The target is the effector binding domain of a bacterial transcription activator from Planctomycetaceae.

Target sequence: MQEFKVIPHQSIGPIHLGMLRDNVRQIFGYPNSVEQAHVKWGIHWPDRDFFFRNAFQVTYNSEFEVTHIEVASEPDYVVTFAGINVHTANPREVIAALEKLAPVDNEFREYPVNLWSPDLDLNLFRSQTNDGNFETIGISIPTS

Starting nanobody, numbered sequentially along the chain: EVQLVESGGGLVQAGGSLRLSCVASGITSISDYVAWYRQPPGNERDWVATIIETVEVYADSVKGRFTVSRDNAKNTLYLQMNSLEPEDTATYYCWDYDYDIWGQGTLVTVSS

Predicted structure:
Amino acid sequence: MQEFKVIPHQSIGPIHLGMLRDNVRQIFGYPNSVEQAHVKWGIHWPDRDFFFRNAFQVTYNSEFEVTHIEVASEPDYVVTFAGINVHTANPREVIAALEKLAPVDNEFREYPVNLWSPDLDLNLFRSQTNDGNFETIGISIPTS
Amino acid sequence: EVQLVESGGGLVQAGGSLRLSCVASGITSISDYVAWYRQPPGNERDWVATIIETVEVYADSVKGRFTVSRDNAKNTLYLQMNSLEPEDTATYYCWDYDYDIWGQGTLVTVSS
């Protein structure tokens, strides 16, 4: 079982923001599924690769550089942030640890269900509004 | 016993610079996750900057003026403060995530 550390502005596990798609695929092999960039309902949908039974999602820009990594729970790895298992730890403890490292946007519409940390470019998501564990964690390239 | 001690505060004129130090004792290495906070007089403690492993993040109010760094061989965290403004007047604290401890603080006063 592998440990994939989340390092904001940098990486989740071996996959780095800004990495070329070919290098991602050398590390993880061929993806379980692929979504090609397209336009649907007037929205631009990016190129994406899905790995580890589609739990590990990698999003690319038009130059095929990683712009976003979003990771769900999966038996083959553990995802940690600041030494905490993101998917199994109490969500209040995950939020508390995050807030000590940088402010969380408490004016974000769905806080704390959809949690956004703007300085870290980090999101946490869960579908349940009561004390359910976080289902995914994601990081994006910094916008500023 | 694990302790953090801030130093380097003092009185400085607006536009000036100061370098703060935070020395950790009672441990073999400072945490990979360390931060600077500040508490202006009569106000709450505000986040200033964090080091997350090799990545540095800054509050908008200090971006471009302050630089956080560390020297692991000396168990020391630094905050270089340039282009200081009177609004930077505060007691500055360092914080270590692994031990969940704060220093006692060092006062910075920026005069106009």

Every structure and binding outcome here comes from prediction, and none has been measured.

## Step 1: E53L and V57T

Together, the CDR2 mutations E53L and V57T are predicted to weaken binding greatly relative to the starting design, which remains the incumbent (the best design so far). The binder's E53 forms a salt bridge with target K5 and rests against target I7, while its V57 touches target L120. Leucine cannot keep the charge pair, and threonine brings a hydroxyl to a hydrophobic contact. Either could be costly, but the variant has no reliable pose and the effects cannot be separated.

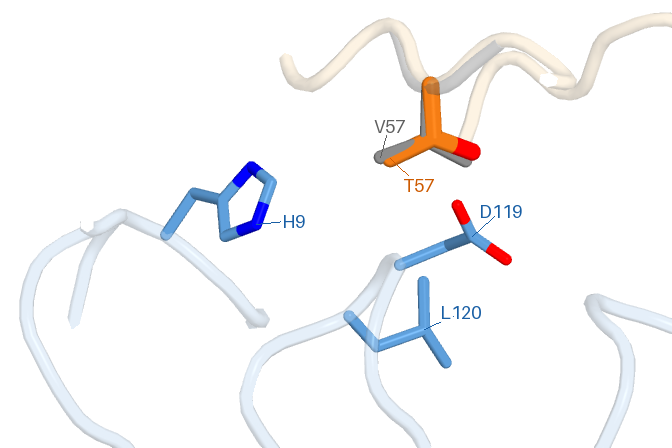
V57T overlaid on the earlier pose near H9, D119 and L120, with the old side chain gray, the new one orange and target residues blue. In every panel, a dashed line is a polar contact in that particular model; only those that persist from model to model count as bonds in the text.

## Step 2: I52P

With I52P in CDR2, predicted affinity is much lower. The isoleucine lies against target P8 and L120, and the proline variant cannot be placed with confidence. Proline has less reach and restricts the backbone, so it may both shed those contacts and distort the loop.

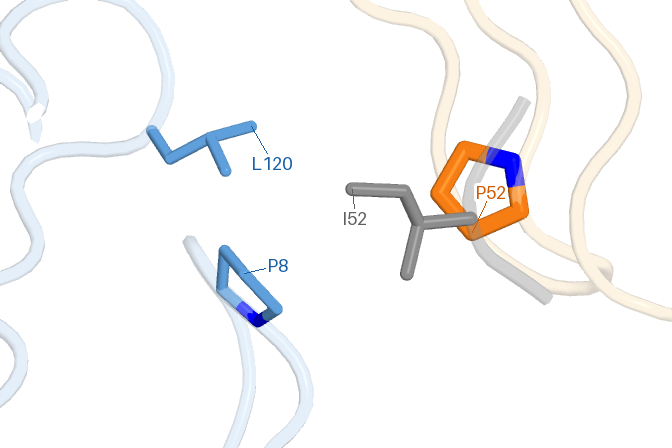
I52P laid onto the earlier pose, beside target P8 and L120.

## Step 3: T54N

T54N, also in CDR2, is expected to enhance affinity, and it joins the incumbent. Threonine and asparagine both hydrogen-bond to target Q10. An amide may meet that glutamine at a better angle, but the contacts alone do not explain the gain.

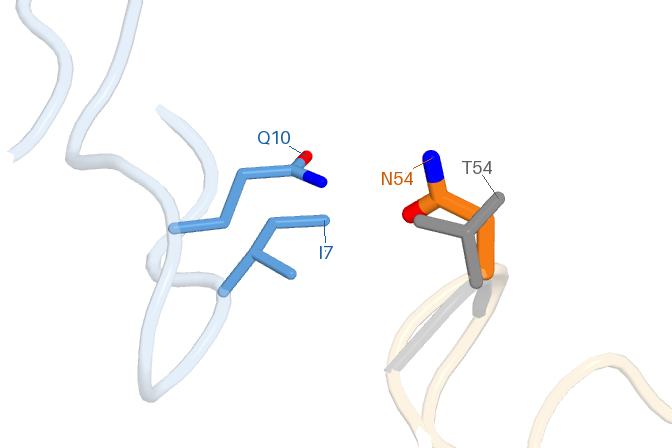
T54N with target I7 and Q10.

## Step 4: I52Y

I52Y makes the modelled interface deteriorate sharply, and I52 stays. The isoleucine's packing against target P8 and L120 gives way to a complex with no dependable pose. Tyrosine is considerably larger, and this version of the binder may be unable to accommodate it.

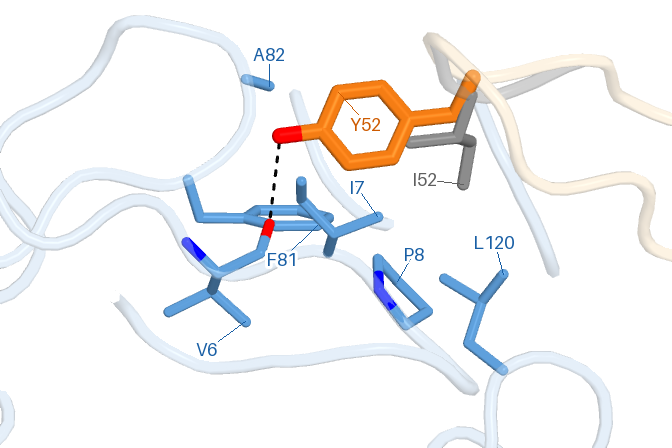
I52Y among target V6, I7, P8, F81, A82 and L120.

## Step 5: Y33T

The CDR1 mutation Y33T is expected to reduce affinity substantially and is dropped. The binder's Y33 covers A82 in a target loop, whereas the threonine variant finds no convincing placement. A short side chain probably cannot span the gap that the ring fills.

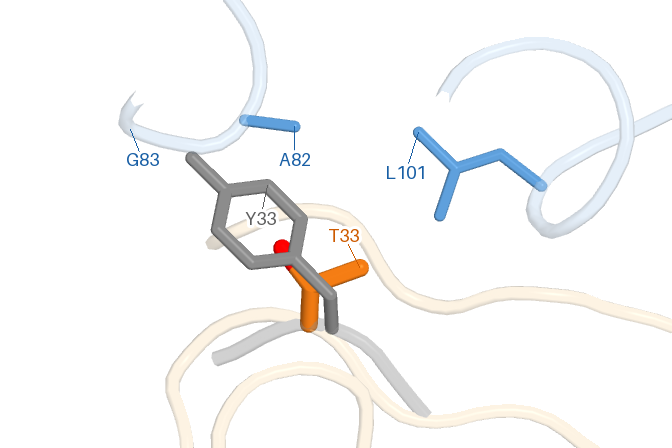
Y33T near target A82, G83 and L101.

## Step 6: I30L

Predicted affinity is essentially unchanged by I30L, so the incumbent stands. Neither residue at this CDR1 position makes a lasting contact with the target. Exchanging similar hydrophobic side chains away from the interface would be expected to matter little.

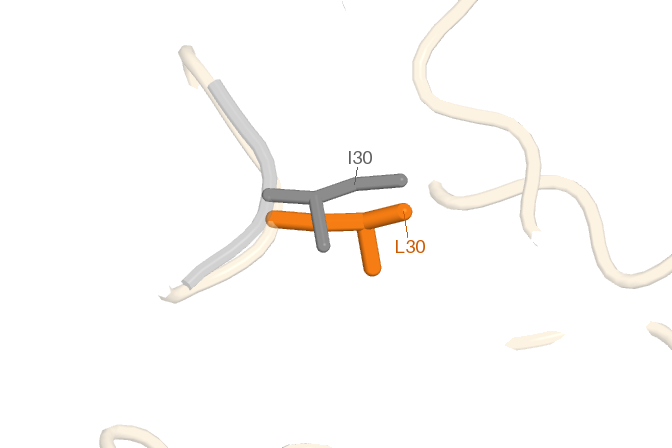
I30L, with no target residue near enough to draw.

## Step 7: V57I and D96E

The modelled interface improves with V57I in CDR2 and D96E in CDR3, and both are carried forward. In the incumbent, V57 sits against target H9, D119 and L120. Isoleucine keeps those partners while adding a carbon, and the binder's I52 gains contact with target L101. Position 96 has no persistent target contact as either acid. Snugger packing at 57 is a plausible explanation, although the pairing leaves the credit unassigned.

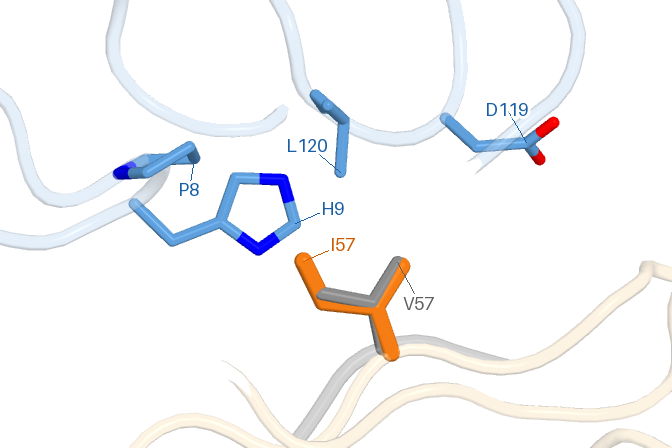
V57I beside target P8, H9, D119 and L120.

## Step 8: Y33T

Made on the updated incumbent, Y33T is again predicted to weaken binding severely. The binder's Y33 now touches target L101 as well as A82, and threonine once more leaves the pose uncertain. The latest mutations evidently do not compensate for losing the ring.

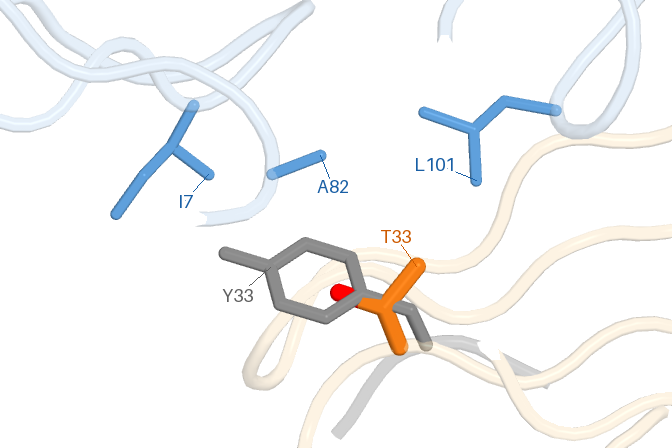
Y33T with target I7, A82 and L101.

## Step 9: Y33T and I52V

Combining Y33T with I52V gives far lower predicted affinity, and neither is kept. Both mutations shrink binder side chains that touch target L101, with Y33 also reaching A82 and I52 reaching P8. No trustworthy pose emerges. Because Y33T alone already has this effect, the step says little about valine at 52.

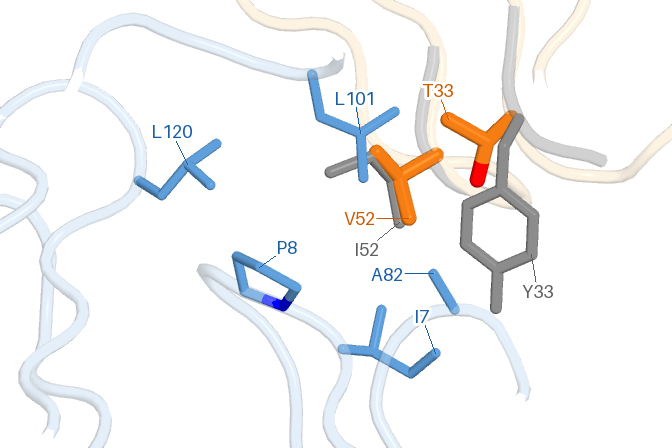
I52V and Y33T overlaid on the earlier pose, near target I7, P8, A82, L101 and L120.

## Step 10: Y33N

Y33N is expected to reduce affinity, so tyrosine remains. Where the ring presses against target A82 and L101, asparagine only grazes them. The loss is milder than with threonine, but both results suggest that a small polar residue supplies too little surface for this nonpolar patch.

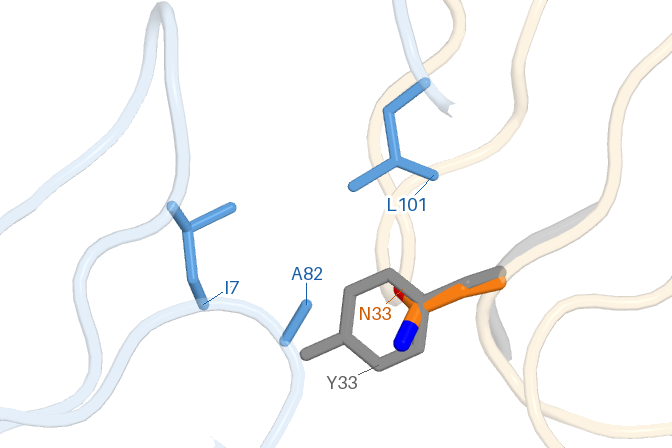
Y33N facing target I7, A82 and L101.

## Step 11: W95V and Y97G

The modelled interface deteriorates badly under the CDR3 mutations W95V and Y97G, which are discarded. The binder's W95 lies on K100 and L101 in a target helix. Its Y97 contacts target A82 and A97 and hydrogen-bonds to the A82 backbone. The variant has no settled pose, perhaps because removing both aromatics strips away so much packing surface. Glycine may also loosen the loop, and the cost of each mutation is unknown.

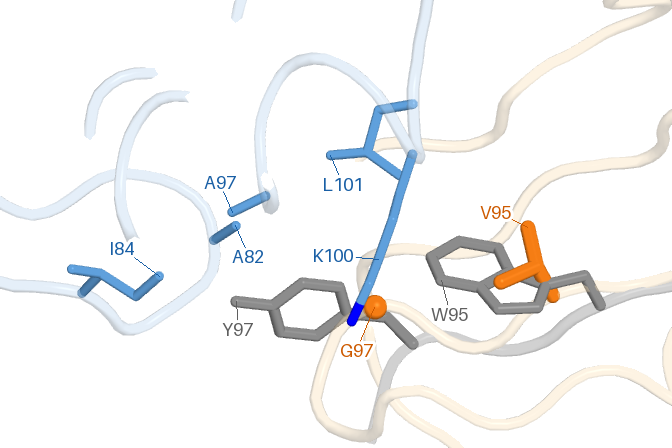
W95V and Y97G near target A82, I84, A97, K100 and L101.

## Step 12: V55L and W95M

Predicted affinity is much lower with V55L in CDR2 and W95M in CDR3, leaving the incumbent in place. Leucine at 55 shifts from the valine's partners, target H9 and Q10, to P8 and H9, and the binder's N54 loses its hydrogen bond to Q10. Methionine at 95 keeps target K100 but loses L101. The binder's Y97 picks up both helix residues, apparently without making up the difference. A flexible chain may be a poor substitute for the broad indole, though the CDR2 changes could matter too.

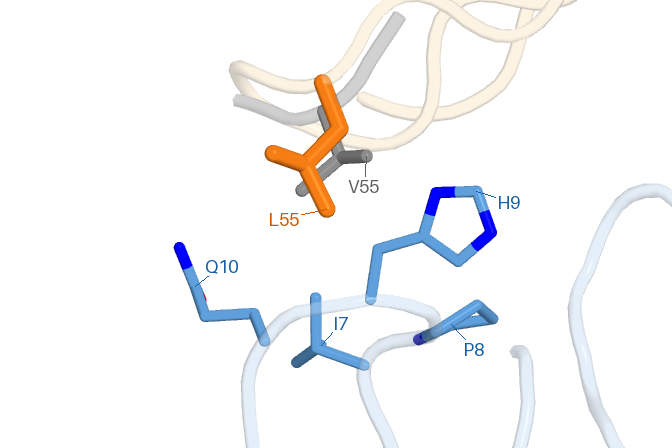
V55L beside target I7, P8, H9 and Q10.

## Step 13: I57P

I57P is predicted to weaken binding considerably and is not retained. Of the isoleucine's partners, proline holds target L120 but gives up H9 and D119. Nearby, contact with target I7 passes from the binder's E53 to its V55. This suggests that proline both underfills the site and shifts CDR2.

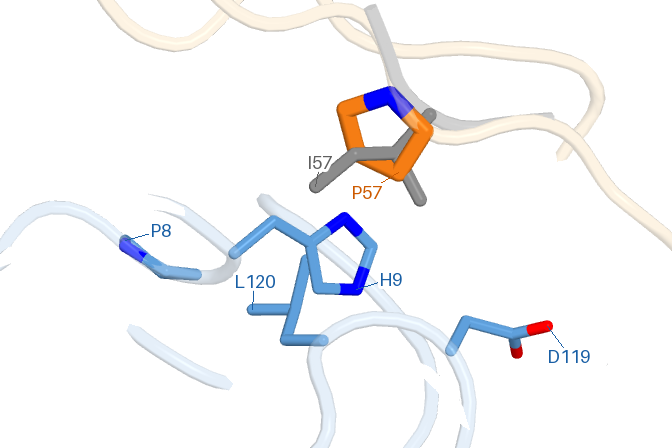
I57P with target P8, H9, D119 and L120.

## Step 14: I57L

I57L is expected to reduce affinity sharply, so I57 stays. The isoleucine fits against target H9, D119 and L120, yet its isomer yields no reliable pose. Isoleucine and valine branch at the beta carbon, while leucine branches farther out. Shape therefore seems to matter here as well as hydrophobicity.

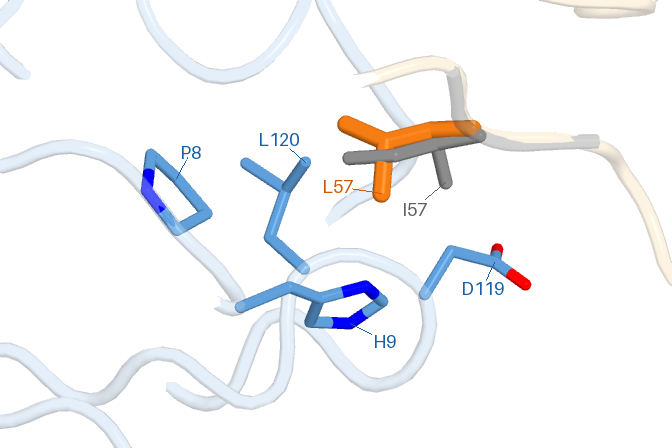
I57L near target P8, H9, D119 and L120.

## Step 15: Y97L

With Y97L, predicted affinity is higher, and the variant becomes the incumbent. Leucine still touches target A82 but loses the tyrosine's hydrogen bond to that backbone and its contact with target A97. Elsewhere, the binder's V55 reaches target I7, and framework W102 meets target K100. A smaller hydrophobic residue may let the surrounding surfaces settle together, and the hydrogen bond appears dispensable.

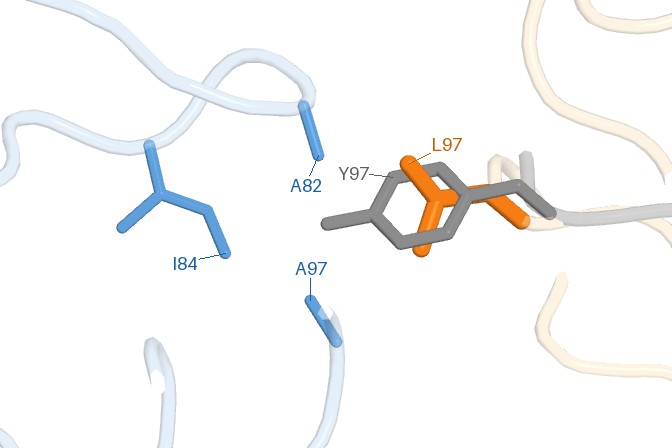
Y97L beside target A82, I84 and A97.

## Step 16: I52Y

On this incumbent, I52Y is predicted to strengthen binding and is kept. The isoleucine touches target I7, P8, L101 and L120. Tyrosine gives up L120, retains the rest, adds V6, F81 and A82, and hydrogen-bonds to the backbones of V6 and A82. Its ring and hydroxyl suit a site that offers both nonpolar surface and accessible backbone. The binder's L97 also gains target A97, while its Y33 loses L101, N54 loses the bond to Q10, and V55 loses I7.

The same mutation had the opposite predicted effect in step 4, before V57I, D96E and Y97L. Some combination of these presumably lets the ring find its place, but the steps do not show which is responsible.

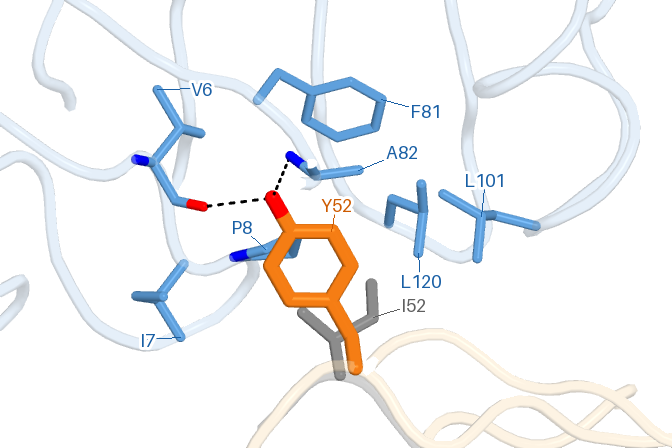
I52Y among target V6, I7, P8, F81, A82, L101 and L120.

## The resulting design

The best design overall carries I52Y, T54N, V57I, D96E and Y97L. Its interface is modelled with confidence, and its predicted affinity is far higher than that of the starting nanobody.

Final sequence: EVQLVESGGGLVQAGGSLRLSCVASGITSISDYVAWYRQPPGNERDWVATIYENVEIYADSVKGRFTVSRDNAKNTLYLQMNSLEPEDTATYYCWELDYDIWGQGTLVTVSS

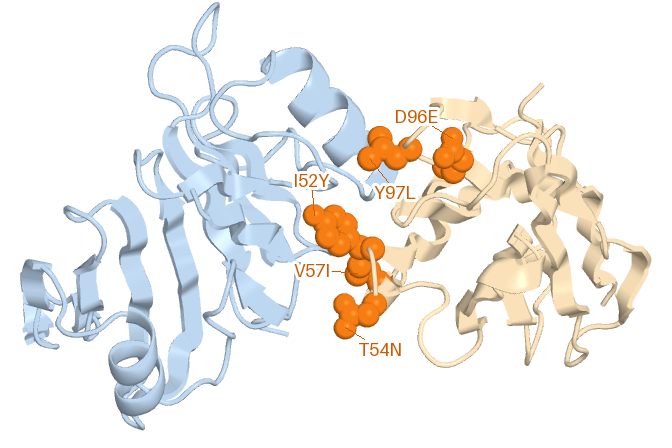
The final complex, with the target pale blue, the binder pale orange and side chains that differ from the start as orange spheres.

## What this target wants from a binder

The predictions favor close coverage of the target's K100 and L101 helix and the neighboring surface around P8 and A82. On the binder, that means large aromatics at 33 and 95, although W95 was only changed alongside other residues. Leucine is preferred to tyrosine at 97, and a beta-branched hydrophobic residue suits 57, against target H9, D119 and L120. Tyrosine is favored at 52, but only with the other retained mutations present. Asparagine is favored at 54, though its bond to target Q10 does not persist.

The final model also has backbone hydrogen bonds from binder Y37, W47 and T50 to the target helix, and salt bridges from binder E53 to target K5 and binder D100 to target K100. None of these was probed in isolation, nor was the like-charge approach of binder D60 to target D119.

The predictions disfavor small polar residues at 33, proline at 52 or 57, leucine at 57, and shrinking 95 and 97 together. They also caution that a bulky residue rejected in one background may fit in another.